# A minibinder against a DUF6438 domain-containing protein

The binder covers a stretch of β-sheet and its flanking loops on a DUF6438 domain-containing protein from Oceanobacillus halotolerans, a surface that mixes acidic, small polar and hydrophobic side chains. The binder has 74 residues, forming an N-terminal loop and three helices.

Target sequence: MFIELFISRTPCYGECPVYDVVVNNKGDVQWQGHEFVYHVGEAEWKVSKNKINDIERLLEAFDYRSFTYPEPDMFATDLPSCITKVVFDDGFVKEVNHDLGDDQSFYNNGKDSLHNLEKFENKLEQILGLQKVIKNG

Starting binder: VFPYYRSPEQLMRQFMRFARRLARRNGIEIDDEFRREAERVISRAIREYAHLSYLERKREIKKAVEEFIRRYAQ

Folding the sequences together gives this model.
Amino acid sequence: MFIELFISRTPCYGECPVYDVVVNNKGDVQWQGHEFVYHVGEAEWKVSKNKINDIERLLEAFDYRSFTYPEPDMFATDLPSCITKVVFDDGFVKEVNHDLGDDQSFYNNGKDSLHNLEKFENKLEQILGLQKVIKNG
Amino acid sequence: VFPYYRSPEQLMRQFMRFARRLARRNGIEIDDEFRREAERVISRAIREYAHLSYLERKREIKKAVEEFIRRYAQ
């Protein structure tokens, strides 16, 4: 069971959304929009218990606790990262720093764990209602 | 609140991963000595370039790591 979940998108060379988000297992969401987002600055809202249960199912289905970041050949400093961090109720803390340059440069043969990581990150944003603060509407 | 992506701890983890990647590519053994030296180089670069924008800071840290690997491989 998670206690607290963090998701962030970092700057790129261009107009990438930049933000930090924290959600706890009570559904309290704290947003900080930095650049290239509809809502620049702070915002807070609450997501339902059903949404928190969706996050728990997502963490389990993706197997976040055991996810091992693959070792791609390239590192591009001009592309953004998506960073997630989860604090679990047993004291285990895990962070996954997804360098999005890795996704574009290195696909494993039928192994799409970076692709699945991207789907996981996008689904987190959807559950948390981030579309409204990232994009207008 | 301070943006998380600027944290020294986050940058250290990111560039240690990069350093290990380069070491493997150059046939360098990743032992405790390598890790200590890489951490020293990256830690110094993180502090030295703290005044730059996030992207420029990453570029300078990347250069420092690349130089370290070249010297370490010789």

All structures and effects on binding described here are computed, not measured in a laboratory. Each trial changes the best design so far and is compared with it, beginning with the starting binder, which has no reliable placement on the target.

## Helices 1 and 3 along the sheet and loops

Trial 1 changes Y to K at position 5, Q to N at 14, K to A at 58 and K to I at 62, and is predicted to impair binding. Neither version is placed reliably, so contacts cannot explain the result. The starting binder stays.

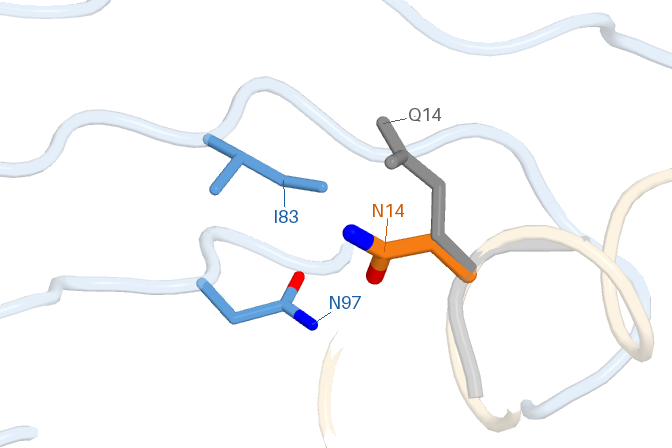
Q to N at position 14 near target I83 and N97, with the old binder laid onto the new pose (old side chain gray, new orange, target residues blue). Only one of the repeated predictions is pictured each time, with dashes for its possible hydrogen bonds; the description keeps to bonds found in a majority of the models.

Trial 2 changes R to K at position 13 and Q to K at 14, both in helix 1, and is predicted to improve binding greatly. The binder now has a defined placement, with K13 forming a salt bridge to target E95 and K14 another to target D99. Pairing lysines with these acidic sheet residues plausibly anchors the helix. Both changes are kept.

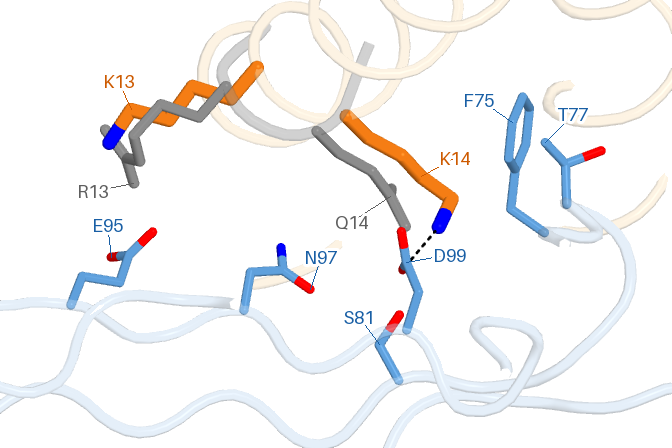
R to K at position 13 and Q to K at 14, with target E95, N97 and D99.

In trial 3, L to W at position 55 and K to L at 58 are predicted to destabilize the complex severely. In helix 3, L55 previously rests against target P11, C12 and Y13, while K58 hydrogen-bonds to the backbone of target T77 and L79. The variant cannot be placed reliably and is dropped. Tryptophan may be too bulky, though neither change is isolated.

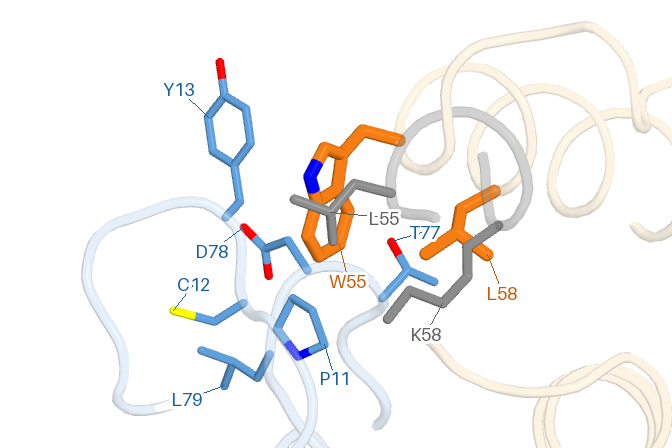
L to W at position 55 and K to L at 58, with target P11, Y13, T77 and L79.

## The N-terminal loop and neighbouring helices

Trial 4, Y to L at position 5 with K to A at 62, is predicted to be very harmful. Binder Y5 lies across target T10, P11 and V18, whereas K62 only grazes target T77. The placement becomes uncertain, perhaps because leucine cannot cover the same surface as a flat ring. Neither change is kept.

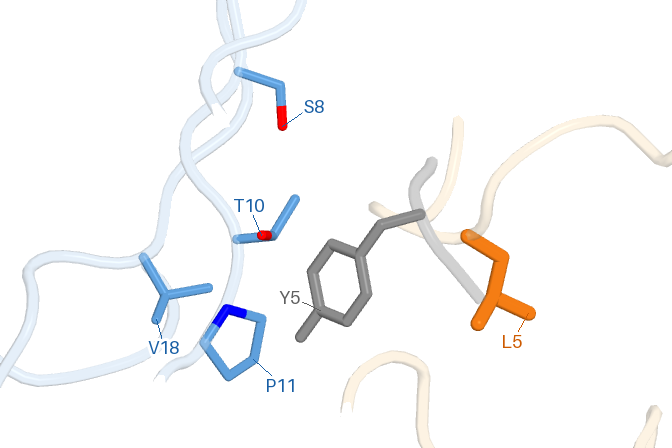
Y to L at position 5, with target T10, P11 and V18.

Trial 5 pairs Y to L at position 5 with R to M at 25, and is predicted to impair binding sharply. Binder R25 previously hydrogen-bonds to the backbone of target D73 and contacts target F75. This variant also lacks a clear placement and is dropped. The change shared with trial 4 suggests, without proving, that Y5 matters.

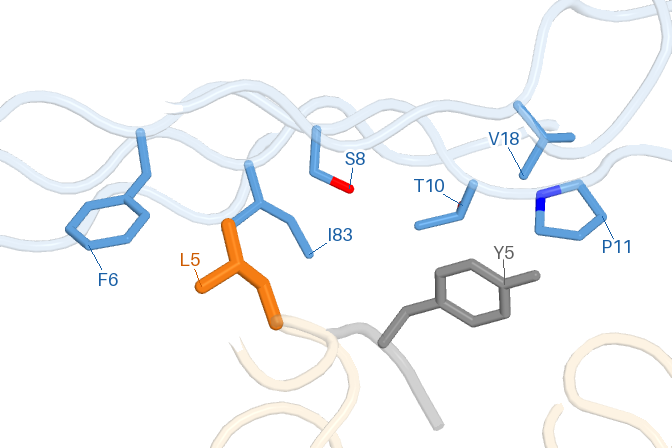
Y to L at position 5, with target F6, T10, P11 and V18.

Trial 6 changes Q to F at position 10 and L to F at 55, which together are predicted to stabilize the complex greatly. Position 10 trades a hydrogen bond to target E95 for packing against target T10, S81 and I83. F55 keeps leucine's contacts with target P11, C12 and Y13, without the backbone hydrogen bond to the last. Elsewhere, binder Y4 gains a backbone hydrogen bond to target D20, and R24 loses its salt bridge to target E71. Added burial may outweigh the lost polar contacts, and both phenylalanines are carried forward.

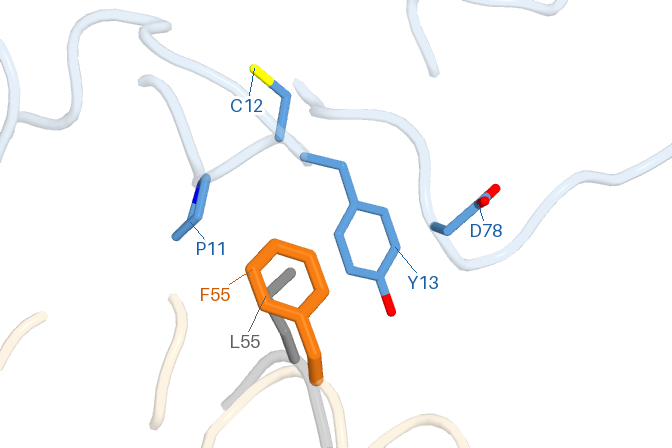
L to F at position 55, with target P11, C12, Y13 and D78.

In trial 7, P to A at position 3 alone is predicted to be helpful. Either residue contacts target H34, so the benefit may come from freeing the loop backbone from proline's ring. Farther away, binder R17 and R25 gain salt bridges to target D102 and D73, respectively, while V1 loses its packing against target Q32. A3 is kept.

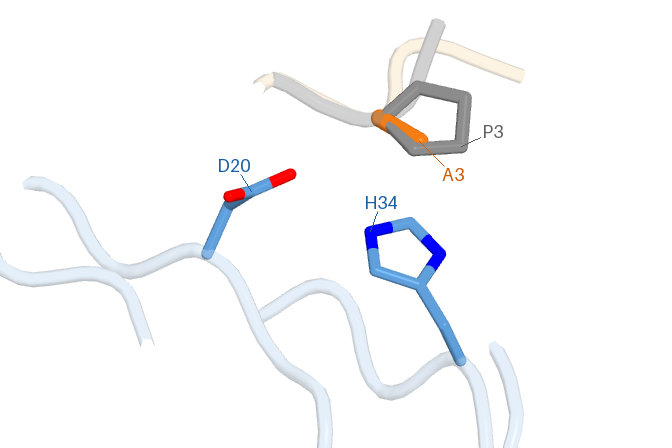
P to A at position 3, with target D20 and H34.

Trial 8 changes V to I at position 1, F to I at 10, F to T at 15 and F to Y at 18, and is predicted to be very harmful. Binder V1 is peripheral, but F10 covers the sheet, F15 meets target T77, and F18 meets target F75 and T77. Altering all three rings plausibly disrupts the hydrophobic face of helix 1. The variant has no dependable placement and is discarded.

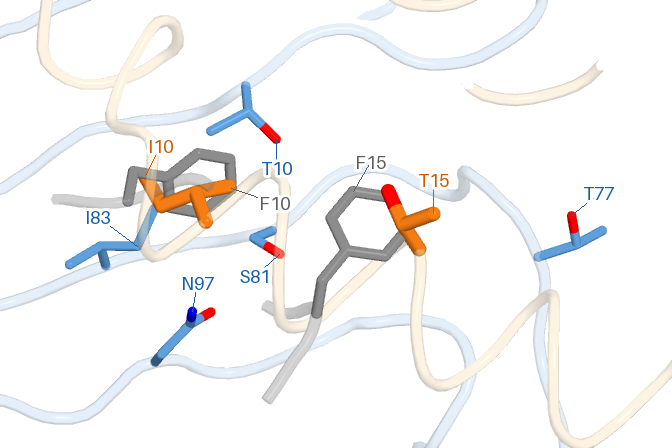
F to I at position 10 and F to T at 15, with target T10, T77, S81 and I83.

In trial 9, Y to L at position 4, F to L at 10, F to I at 18 and K to A at 58 are predicted to impair binding severely. Binder Y4 previously contacts target F6 and I83 and hydrogen-bonds to target E95. With three rings replaced by aliphatic groups and K58 shortened, the placement is unresolved, suggesting that hydrophobicity alone is insufficient. None of these changes is kept.

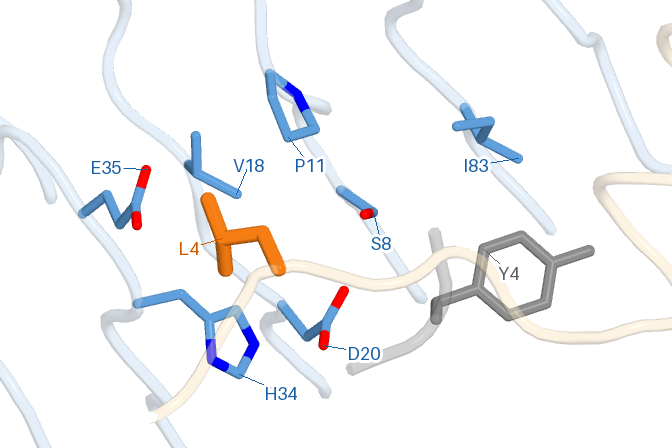
Y to L at position 4 near target D20, H34 and I83, with the variant laid onto the earlier pose.

## The charged side of helix 1

Trial 10 changes F to Y at position 10, K to R at 13, K to Q at 14 and F to R at 55, and is predicted to destabilize the complex greatly. Glutamine cannot reproduce the salt bridge from K14 to target D99, and positions 10 and 55 bring polar groups to sites of nonpolar packing. Any of these could explain the now uncertain placement. The variant is dropped.

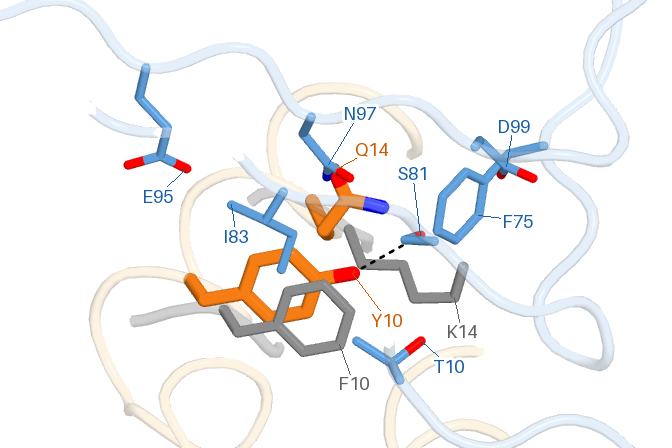
F to Y at position 10 and K to Q at 14, with target T10, I83 and D99.

Trial 11 combines A to T at position 3, K to N at 13, R to Y at 59 and K to T at 62, and is predicted to be harmful. Binder N13 offers target E95 only a hydrogen bond in place of a salt bridge and packing, a likely cost since contacts at the other three positions change little. Salt bridges also rearrange elsewhere, with binder E9 gaining one and R25 losing one. The best design so far stands.

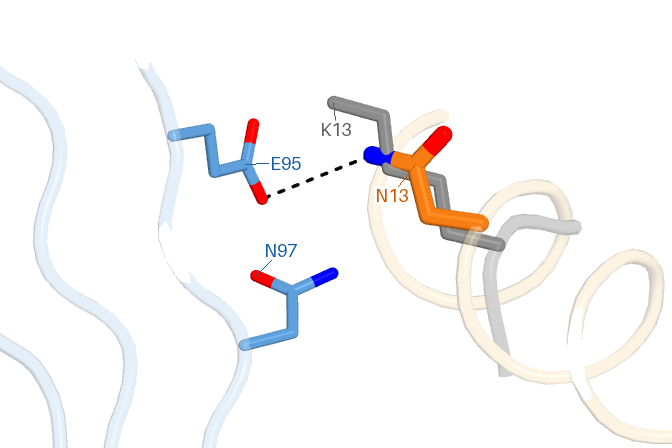
K to N at position 13, with target E95 and N97.

In trial 12, Y to F at position 5, E to K at 9, F to A at 18 and L to F at 22 are predicted to impair binding greatly. Binder E9 sits near the similarly charged target E95, so lysine might relieve repulsion. However, F18 and L22 both contact target F75, and resizing them may cost more, as may removing the Y5 hydroxyl. No reliable placement remains to distinguish these effects, and the changes are discarded.

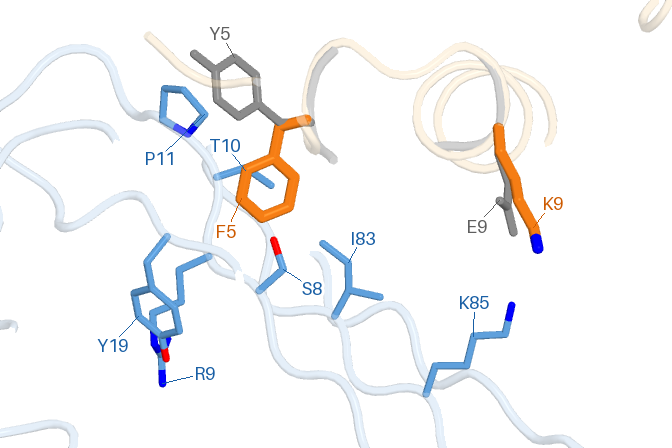
Y to F at position 5 and E to K at 9 near target T10, P11 and K85, with the variant laid onto the earlier pose.

## Helix 3 and the target loops

Trial 13 changes R to H at position 25, R to L at 35, K to L at 58 and K to R at 62, and is predicted to improve binding. L58 trades a hydrogen bond to the target backbone for packing against target D78, while R62 hydrogen-bonds to target T77 and the backbone of target F75. H25 still contacts target F75 but lacks the bridge to target D73, and L35 in helix 2 has no lasting contact. Binder K14 and R17 lose their bridges to target D99 and D102, and K14 now bonds to the backbone of target T77. A closer fit to this loop may compensate, and all four changes are kept. The tolerance of L58 here points toward W55 as the problem in trial 3.

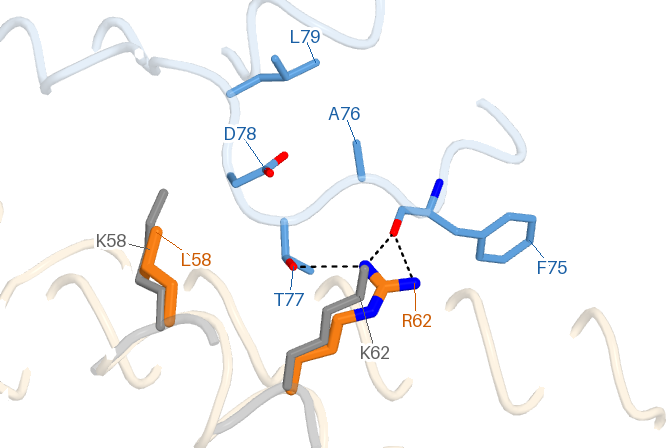
K to L at position 58 and K to R at 62, with target F75, T77 and D78.

Trial 14, F to G at position 10 with F to A at 55, is predicted to be very harmful. It removes the rings covering target T10, S81 and I83 and target P11, C12, Y13 and D78, and glycine may also weaken helix 1. The placement becomes unreliable, and both phenylalanines stay.

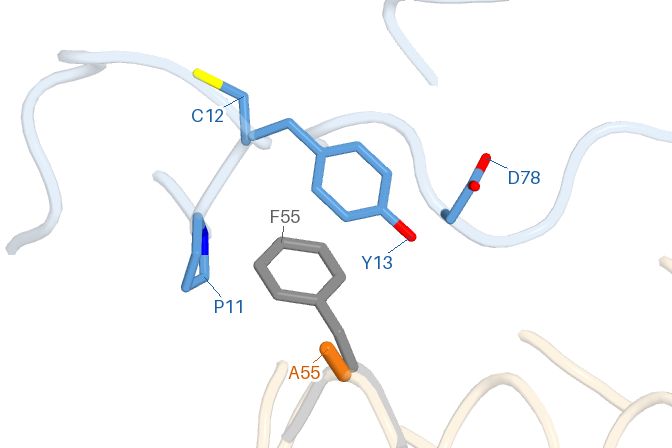
F to A at position 55 near target P11, C12, Y13 and D78, with the variant laid onto the earlier pose.

In trial 15, K to R at position 14 and F to A at 55 are predicted to destabilize the complex strongly. The binder sits differently, with position 14 moving from target T77 to target I83, and position 55 from the target's P11 loop to target E35. This fits an anchoring role for F55, although R14 may contribute. Neither change is kept.

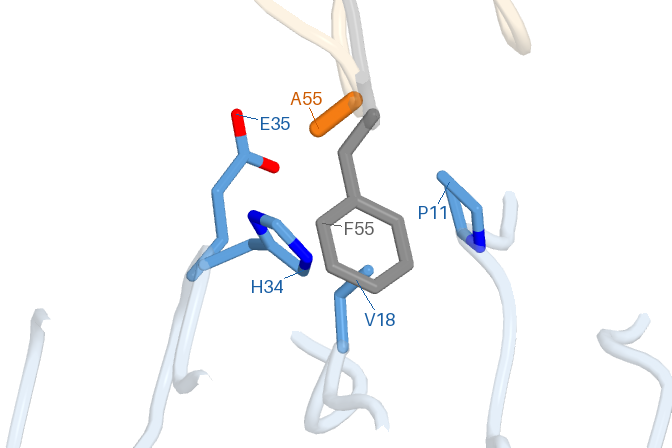
F to A at position 55 near target P11, H34 and E35, with the old binder laid onto the new pose.

Trial 16 changes R to K at position 62 and is predicted to be harmless, leaving binding about the same. Lysine retains the hydrogen bond to the backbone of target F75 and leans against target T77 instead of bonding to it. Either long basic side chain therefore seems adequate, and R62 stays.

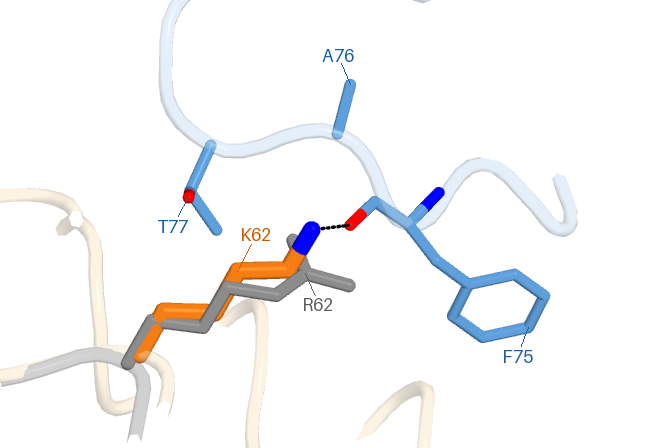
R to K at position 62, with target F75, A76 and T77.

Trial 17 changes V to N at position 1, K to L at 14, Y to F at 54 and L to N at 58, and is predicted to impair binding severely. Leucine cannot supply the hydrogen bond from K14 to target T77, and asparagine may pack less well than L58 against target D78. Binder Y54, beside target P11, loses its hydroxyl, while V1 makes only glancing contacts. With no dependable placement, the cause is unresolved and the variant is dropped.

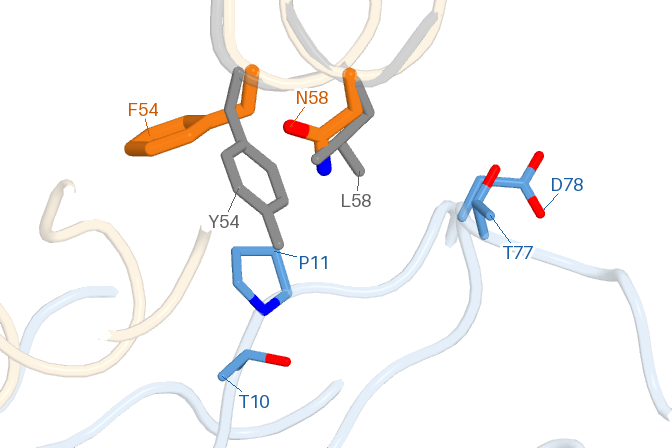
Y to F at position 54 and L to N at 58 near target P11 and D78, with the variant laid onto the earlier pose.

## The whole interface

The best design overall comes from trial 13. It carries A3, F10, K13, K14, H25, L35, F55, L58 and R62, has a confidently modelled interface, and is predicted to bind far better than the start.

Final binder: VFAYYRSPEFLMKKFMRFARRLARHNGIEIDDEFLREAERVISRAIREYAHLSYFERLREIRKAVEEFIRRYAQ

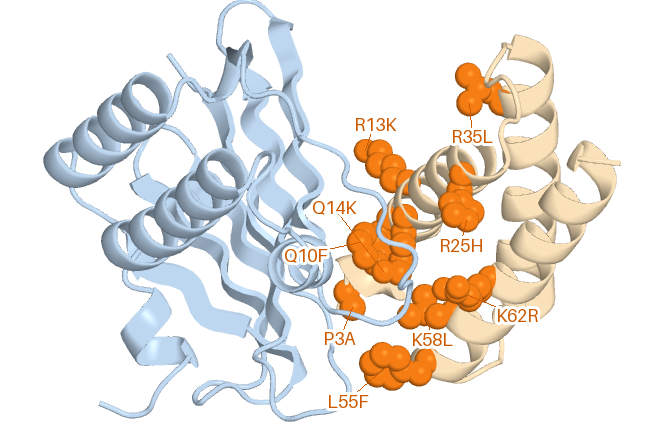
The final complex, with the target pale blue, the binder pale orange and side chains that differ from the start as orange spheres.

The predictions favor aromatic binder residues at several sites: Y4, Y5 and F10 over the sheet and adjoining loop, F15 and F18 against the target's F75–T77 loop, and F55 against its P11–Y13 loop. Around these, they favor K13 facing target E95, K14 beside target T77, alanine at position 3, and arginine or lysine at 62, with leucine accommodated at 58. Binder R17 and R21, never varied, add modelled salt bridges to target E71.

The predictions disfavor shrinking the aromatic side chains, placing tryptophan or arginine at position 55, and removing the positive charge at 13 or 14. Most of these preferences are inferred from changes made together, since only positions 3 and 62 are tested alone.